Target, the thiamine biosynthesis protein ThiS from Actinomycetota: MEVTVNGASRTLPPATTLADLVSSITEMSRGIAVAVNGAVVPRPGWPDTTLRPGDQVEVLTAAQGG

Starting antibody Fv: VH: EVQLVQSGAEVKKPGASVKVSCKASGYTFTDYNIHWVRQAPGQGLEWIGGIAPLDGDPFYRRKFQGRVTMTADTSTSTVYMELSSLRSEDTAVYYCARSKLVSTLGMDYWGQGTLVTVSS VL: DVQVTQSPSSLSASVGDRVTITCRSSQSIDDYILFLHLSWYLHKPGKAPQLLIYEASNRASGVPDRFSGSGSGTDFTLTISSLQPEDFATYYCQQRDKRTHTFGQGTKVEIK

Backbone model:
Amino acid sequence: MEVTVNGASRTLPPATTLADLVSSITEMSRGIAVAVNGAVVPRPGWPDTTLRPGDQVEVLTAAQGG
Amino acid sequence: EVQLVQSGAEVKKPGASVKVSCKASGYTFTDYNIHWVRQAPGQGLEWIGGIAPLDGDPFYRRKFQGRVTMTADTSTSTVYMELSSLRSEDTAVYYCARSKLVSTLGMDYWGQGTLVTVSS
Amino acid sequence: DVQVTQSPSSLSASVGDRVTITCRSSQSIDDYILFLHLSWYLHKPGKAPQLLIYEASNRASGVPDRFSGSGSGTDFTLTISSLQPEDFATYYCQQRDKRTHTFGQGTKVEIK
């Protein structure tokens, strides 16, 4: 399955979730924002969001005052 | 230029604690984790743990859980590692190293190392 | 924790030789691992370690193309296609599993 993660093409296993992706790309426990195809997905939805071929995923540190 | 500058060498007795500092410069401090890795004489590299300065969340190898504390001070761009209940086998060179928070890139810049000697 | 074991523990080689170092992981990271969190480092006495390879096969910035990495599953290799005088060092593989990092025991490359 081909997706884009932060602008880079990646081949991921079928049925990969956003939770799997985030835990694989960062060690942070909080302060992460995720969007799939331009739509923000809140953290409670990550375990239940399965990626599909052609998805464009952005994983970013959230802007915070401290 | 990216720099990680560590505090100077320490000599400690068994049972004491040591606190090593790692001051970062030349990059956005909160974009990277800081890891601590040590090398005892004649031994290989051993990962101790790390911290994300952005949220202050440390993560430790199980072996060191309960003896190590990592903290970050974003106002000074400095990370600290404190190791308590020191034993002679804790004698090592301790390195800090950064890794980008959202990336698969490894530990790309390292501090110069801090020798900690634990002797009776 | 995932463990990684290197082979050989040491080797002797001459300038110009092809050198291959292997790293074995205690757990397969092949079939459904999102990213191959397997890196290679070079370490010389009195110096800080230097990142050579990340994601098993990608050269870090500034690393000469004589260094290459490959592998999948449990078995990974670092190859130096033509050993140079500055390549005599100890080499470490390193794996990340979630938030835990594990280094191999090291492979010392010595001048013959």

The site on ThiS runs from a helix at D20 to I25 into a loop at T26 to G31, with R10, V59 and T61 on nearby strands. Light L34 and light F35 cover the helix, heavy CDR3 hydrogen-bonds to I25 and T26, and heavy CDR2 lies along M28 to R30. Both chains surround the acidic E27.

Antibody residues are labelled heavy or light and numbered sequentially along each chain; unlabelled residues belong to the target. All structures and changes in binding described here come from computation, and none has been checked by experiment.

## Candidate 1

Heavy D55K/F59L with light Y32V/R96Y is predicted to bind worse than the starting design. Light R96 normally hydrogen-bonds to the backbone of S23, S24 and T26, which tyrosine is unlikely to reproduce, and heavy K55 would bring a positive charge near R30. The mutant cannot be placed reliably on the target, so both explanations are tentative.

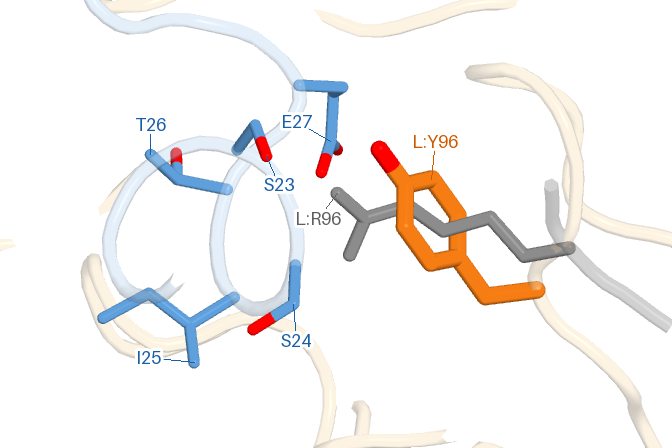
Light R96Y is shown beside target S23 to E27, with the old side chain gray, the new one orange and target residues blue. Each close-up shows one of several predicted models, with close polar atoms joined by dashes; only those that persist from model to model count as bonds in the text.

## Candidate 2

Heavy T30D/D57E is predicted to be tolerated, without a gain. The longer acid at heavy 57 trades a hydrogen bond to S29 for a salt bridge with R30, while heavy 30 makes no lasting contact in either form. Light CDR1 loses some packing on L21 and I25, which may offset the bridge. The starting design stays.

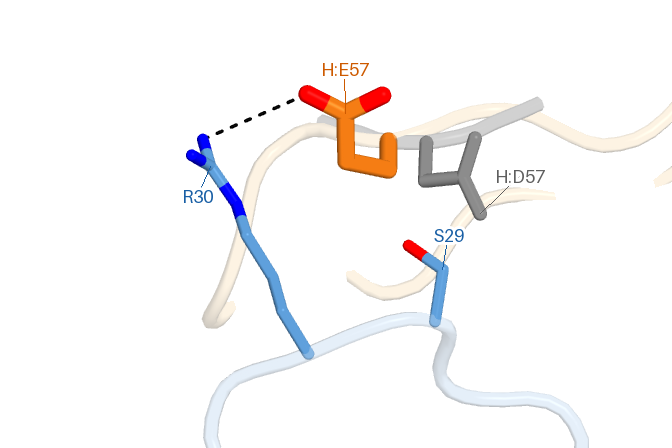
Heavy D57E is shown with target S29 and R30.

## Candidate 3

Heavy N33D/T104D with light R99S is computed to be strongly unfavorable and is dropped. Heavy N33 and light R99 both hydrogen-bond to E27 in the starting design, and heavy T104 grazes R10. No dependable structure emerges, but adding an acid beside E27 while removing a positive charge plausibly makes its surroundings repulsive.

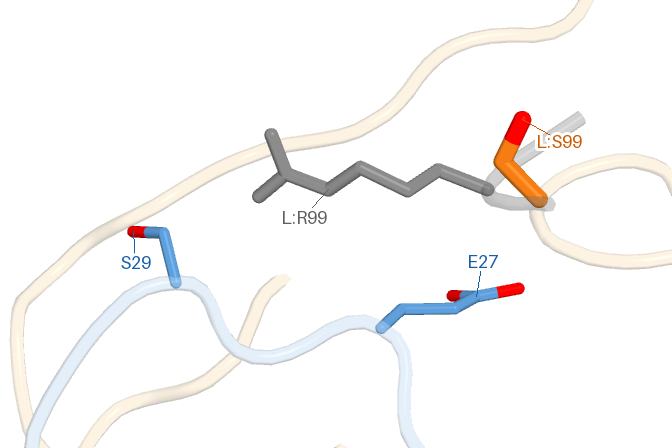
Light R99S is shown with target E27 and S29.

## Candidate 4

Combining heavy D55N/D57R with light I33E is predicted to be damaging, so the starting design remains. The heavy aspartates contact M28, S29 and R30, whereas light I33 has no stable partner. Losing both acids and adding arginine may disfavor the approach to R30, although the binding geometry is too uncertain to tell.

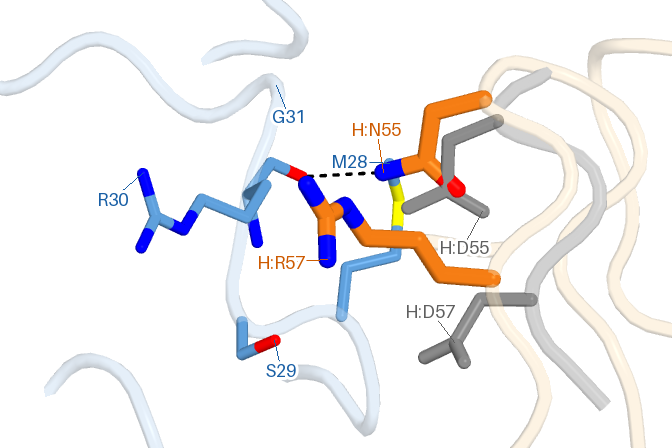
Heavy D55N/D57R is shown with target M28 to G31.

## Candidate 5

Heavy N33I/D55N/S99R is predicted to bind better and becomes the running best. Heavy R99 forms a salt bridge with E27, which serine hardly reaches. Heavy I33 rests against E27 instead of hydrogen-bonding to it, and heavy H35 now supplies such a bond. Heavy N55 bonds to the R30 backbone and gives up packing on M28, which heavy A52 picks up. Pairing the charge of E27 is a likely benefit, but no mutation is tested alone.

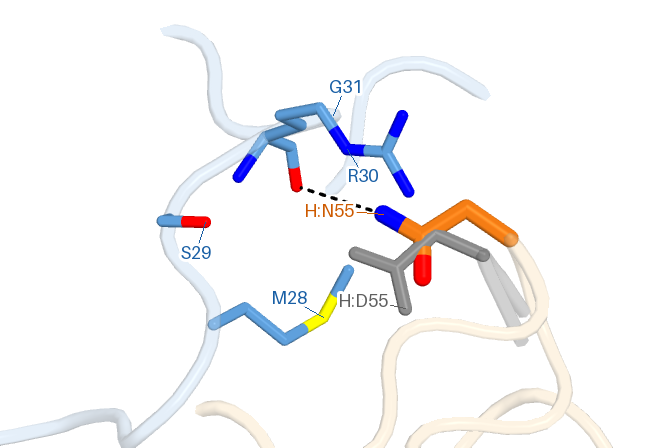
Heavy D55N is shown with target M28 to G31.

## Candidate 6

Heavy F59R/L101H with light D31T/F35Y is computed to be neutral and is not kept. Heavy 59 shifts from E27 to M28, and heavy H101 still reaches T26 and T61 but leaves M28. Light Y35 loses phenylalanine's packing on the helix, the light E55 bridge to R10 disappears, and light 31 stays unengaged. New contacts, including a heavy D31 hydrogen bond to Q64, may compensate.

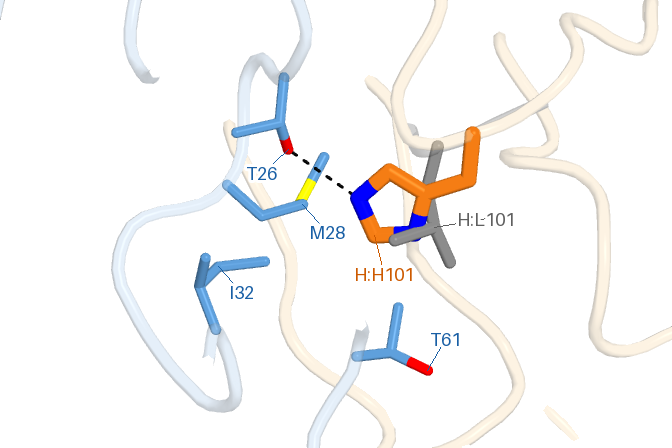
Heavy L101H is shown with target T26, M28, I32 and T61.

## Candidate 7

Heavy D31N/D57E leaves predicted binding about the same, and the running best stands. Heavy 31 has no steady partner before or after. Where heavy D57 only brushes R30, glutamate lies against M28 and S29 and hydrogen-bonds to S29 and the R30 backbone. The contacts do not explain why this brings no gain.

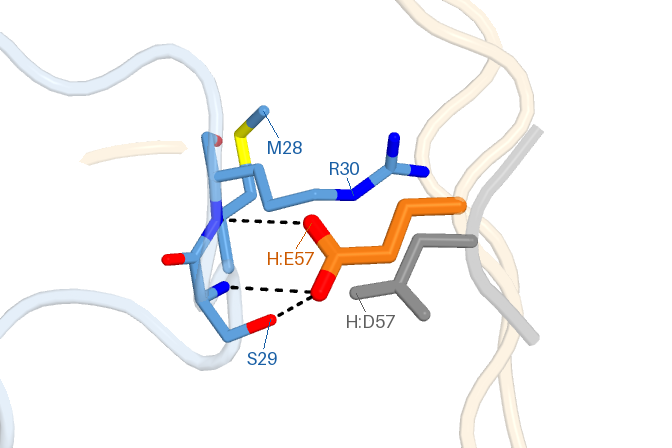
Heavy D57E is shown with target M28, S29 and R30.

## Candidate 8

Heavy N55Y/R99I/L101A with light I33W is predicted to be advantageous, and all four mutations carry forward. Heavy Y55 lies against R30 and G31, with a backbone hydrogen bond to R30. Heavy A101 gives up T61 but keeps its M28 contact and its backbone bond to T26, and light R96 gains a bond to the T26 backbone. Light W33 makes no persistent contact. Heavy I99 forfeits the E27 salt bridge, so the other changes presumably outweigh any cost of that loss.

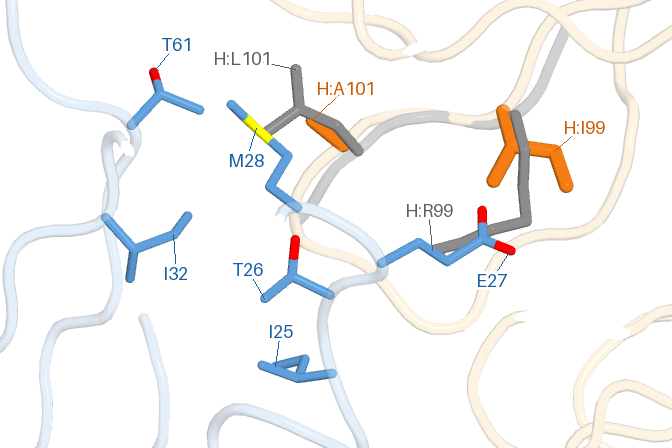
Heavy R99I/L101A is shown with target I25 to M28, I32 and T61.

## Candidate 9

Heavy I33Y/Y55D with light I29L/R99Y is predicted to bind far worse and is discarded. Heavy Y33 adds hydrogen bonds to the backbone of E27 and M28, and heavy D55 swaps ring packing for a salt bridge with R30. However, light Y99 lacks arginine's bond to the E27 backbone, heavy F59 leaves E27, and bonds from heavy D57 to S29 and light R96 to T26 vanish. Light 29 remains out of contact. The new aromatic rings may crowd the space around E27.

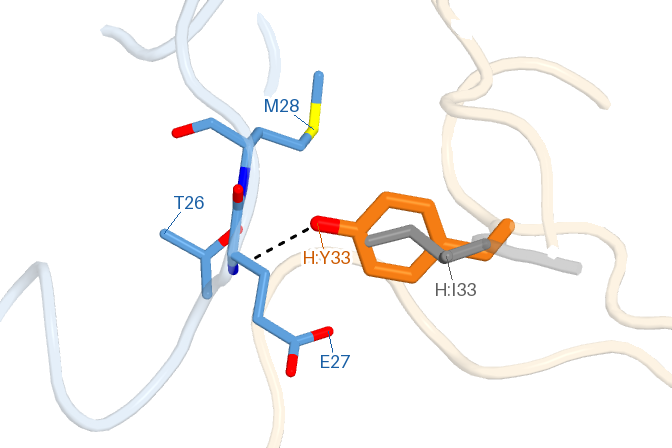
Heavy I33Y is shown with target T26, E27 and M28.

## Candidate 10

Heavy Y55Q/T104Y is computed to be unfavorable, leaving the running best unchanged. Heavy Q55 holds on to R30 but loses G31, and heavy L54 comes away from M28. Heavy Y104 rests against R10, which threonine only skims. Weaker coverage of the target loop may be responsible, though a cost from heavy Y104 cannot be excluded.

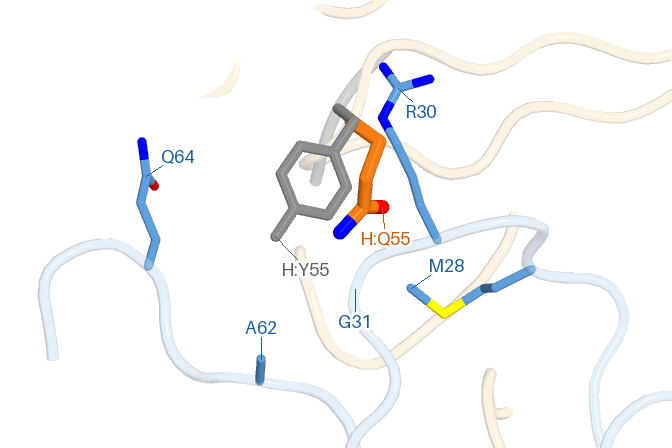
Heavy Y55Q is shown with target M28, R30, G31, A62 and Q64.

## Candidate 11

Heavy I99R with light R99K is computed to be favorable and becomes the running best. Heavy R99 restores the E27 salt bridge, now alongside heavy Y55 and heavy A101. Light K99 stays against E27 without arginine's bond to its backbone. Light H37 gains a hydrogen bond to S24, while those from heavy D57 to S29 and light R96 to T26 are lost. The restored bridge is a plausible cause, but the two mutations cannot be separated.

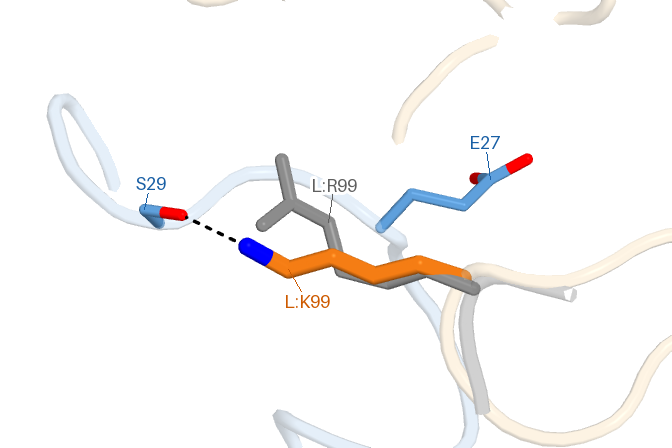
Light R99K is shown with target E27 and S29.

## Candidate 12

Heavy D57P with light F35M is predicted to be damaging and is not adopted. In the running best, heavy D57 forms a salt bridge with R30, which proline cannot make. Light M35 loses the ring's contacts with R10, L21, S24 and I25, and light L34 slips off P13 and D20. Losses at either the loop or the helix could account for the result.

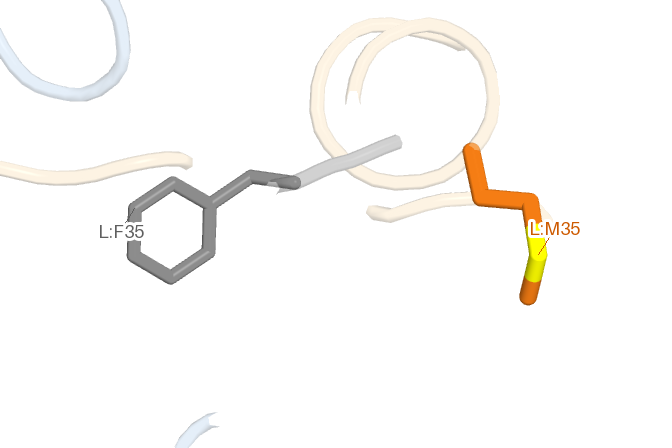
Light F35M is shown with the old binder laid onto the new pose and no target residue near enough to draw.

## Candidate 13

With heavy D57S/F59L and light L34V, the design is predicted to bind worse, so the running best holds. Heavy S57 loses the R30 salt bridge. Heavy L59 still meets E27, but light K99 no longer does. Light V34 exchanges P13 and T16 for L12, L21 and a backbone hydrogen bond to S24. The missing bridge is shared with candidate 12, which suggests that it matters here.

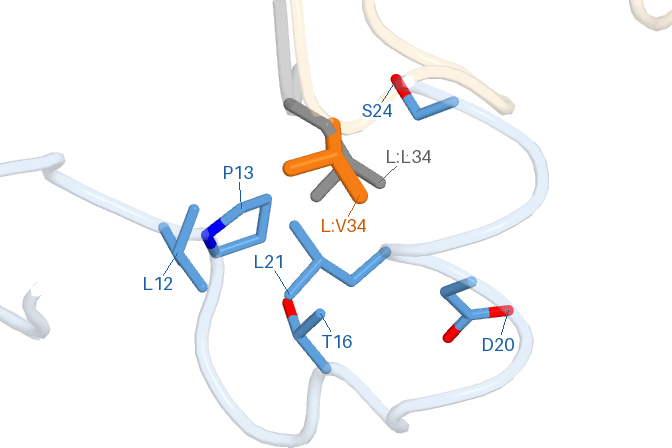
Light L34V is shown with target L12, P13, T16, D20, L21 and S24.

## Candidate 14

Heavy I33F/Y55N/A101L with light K99R is predicted to be severely damaging and is set aside. Heavy F33 extends to M28, heavy L101 regains T61, and light R99 bonds to the E27 backbone again. Meanwhile heavy N55 loses G31, and packing of heavy L54 on M28 and heavy D57 on R30 disappears. As in candidate 9, a ring at heavy 33 may be too bulky, but both candidates also remove heavy Y55.

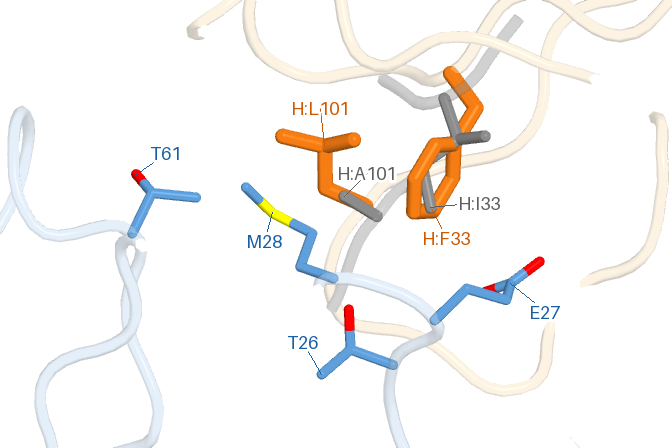
Heavy I33F/A101L is shown with target T26, E27, M28 and T61.

## Candidate 15

Heavy I33N with light K99R is predicted to bind worse and is not carried forward. Both positions return to their starting residues, exchanging packing on E27 for hydrogen bonds to it. Heavy D57 turns from its R30 salt bridge to S29, and light F35 trades I25 for L12. The added hydrogen bonds apparently do not make up for the lost packing and charge pairing.

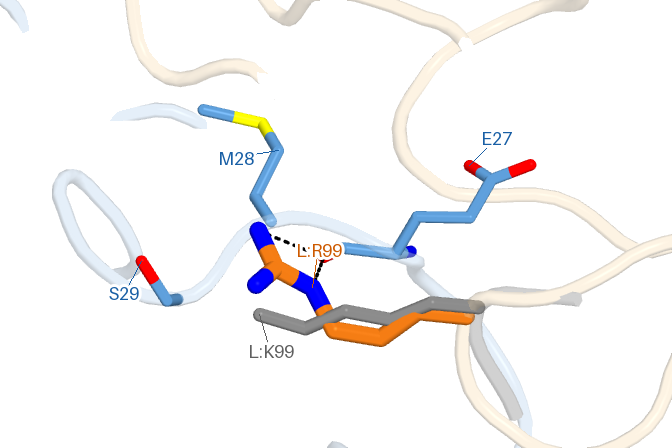
Light K99R is shown with target E27, M28 and S29.

## The resulting design

Candidate 11 is the overall best: VH: EVQLVQSGAEVKKPGASVKVSCKASGYTFTDYIIHWVRQAPGQGLEWIGGIAPLYGDPFYRRKFQGRVTMTADTSTSTVYMELSSLRSEDTAVYYCARRKAVSTLGMDYWGQGTLVTVSS VL: DVQVTQSPSSLSASVGDRVTITCRSSQSIDDYWLFLHLSWYLHKPGKAPQLLIYEASNRASGVPDRFSGSGSGTDFTLTISSLQPEDFATYYCQQRDKKTHTFGQGTKVEIK

It carries heavy N33I/D55Y/S99R/L101A and light I33W/R99K. It is predicted to bind far better than the starting design, and its interface is modelled with confidence.

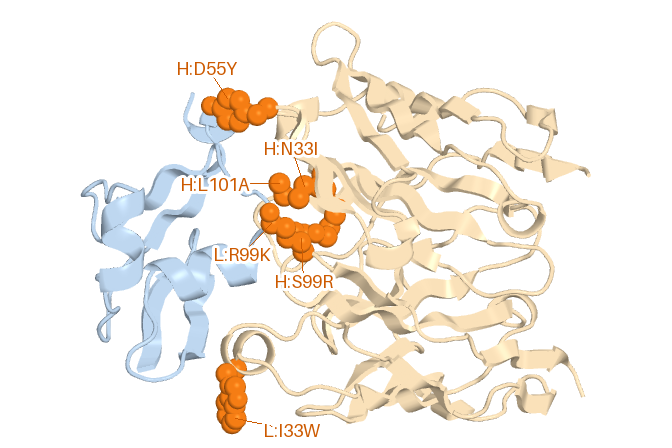
The whole final complex is shown with the target pale blue, the binder pale orange and side chains that differ from the start as orange spheres.

## What ThiS wants from a binder

Because mutations always come in groups, the preferences of single positions are inferred. The predictions favor enclosing E27 with a salt bridge from heavy R99, hydrogen bonds from heavy H35 and light H101, and packing from heavy I33, heavy F59, light R96 and light K99. Heavy 33 appears to suit a medium-sized aliphatic side chain.

Along the rest of the loop, they favor tyrosine at heavy 55 against R30 and G31, and an acid at heavy 57, where glutamate is tolerated in earlier backgrounds. Alanine suffices at heavy 101, whose bond to T26 uses the backbone. On the helix side, the best design keeps hydrophobic light L34, light F35 and heavy V102, with hydrogen bonds from heavy S103, light H37 and light R96, while light E55 pairs with R10.

The predictions disfavor combinations that put an acid or an aromatic ring at heavy 33, replace heavy Y55, remove the acid at heavy 57, or take the positive charge from light 96 or light 99. Extra hydrogen bonds alone are a poor guide: the favored design combines close packing with complementary charges at E27 and R30.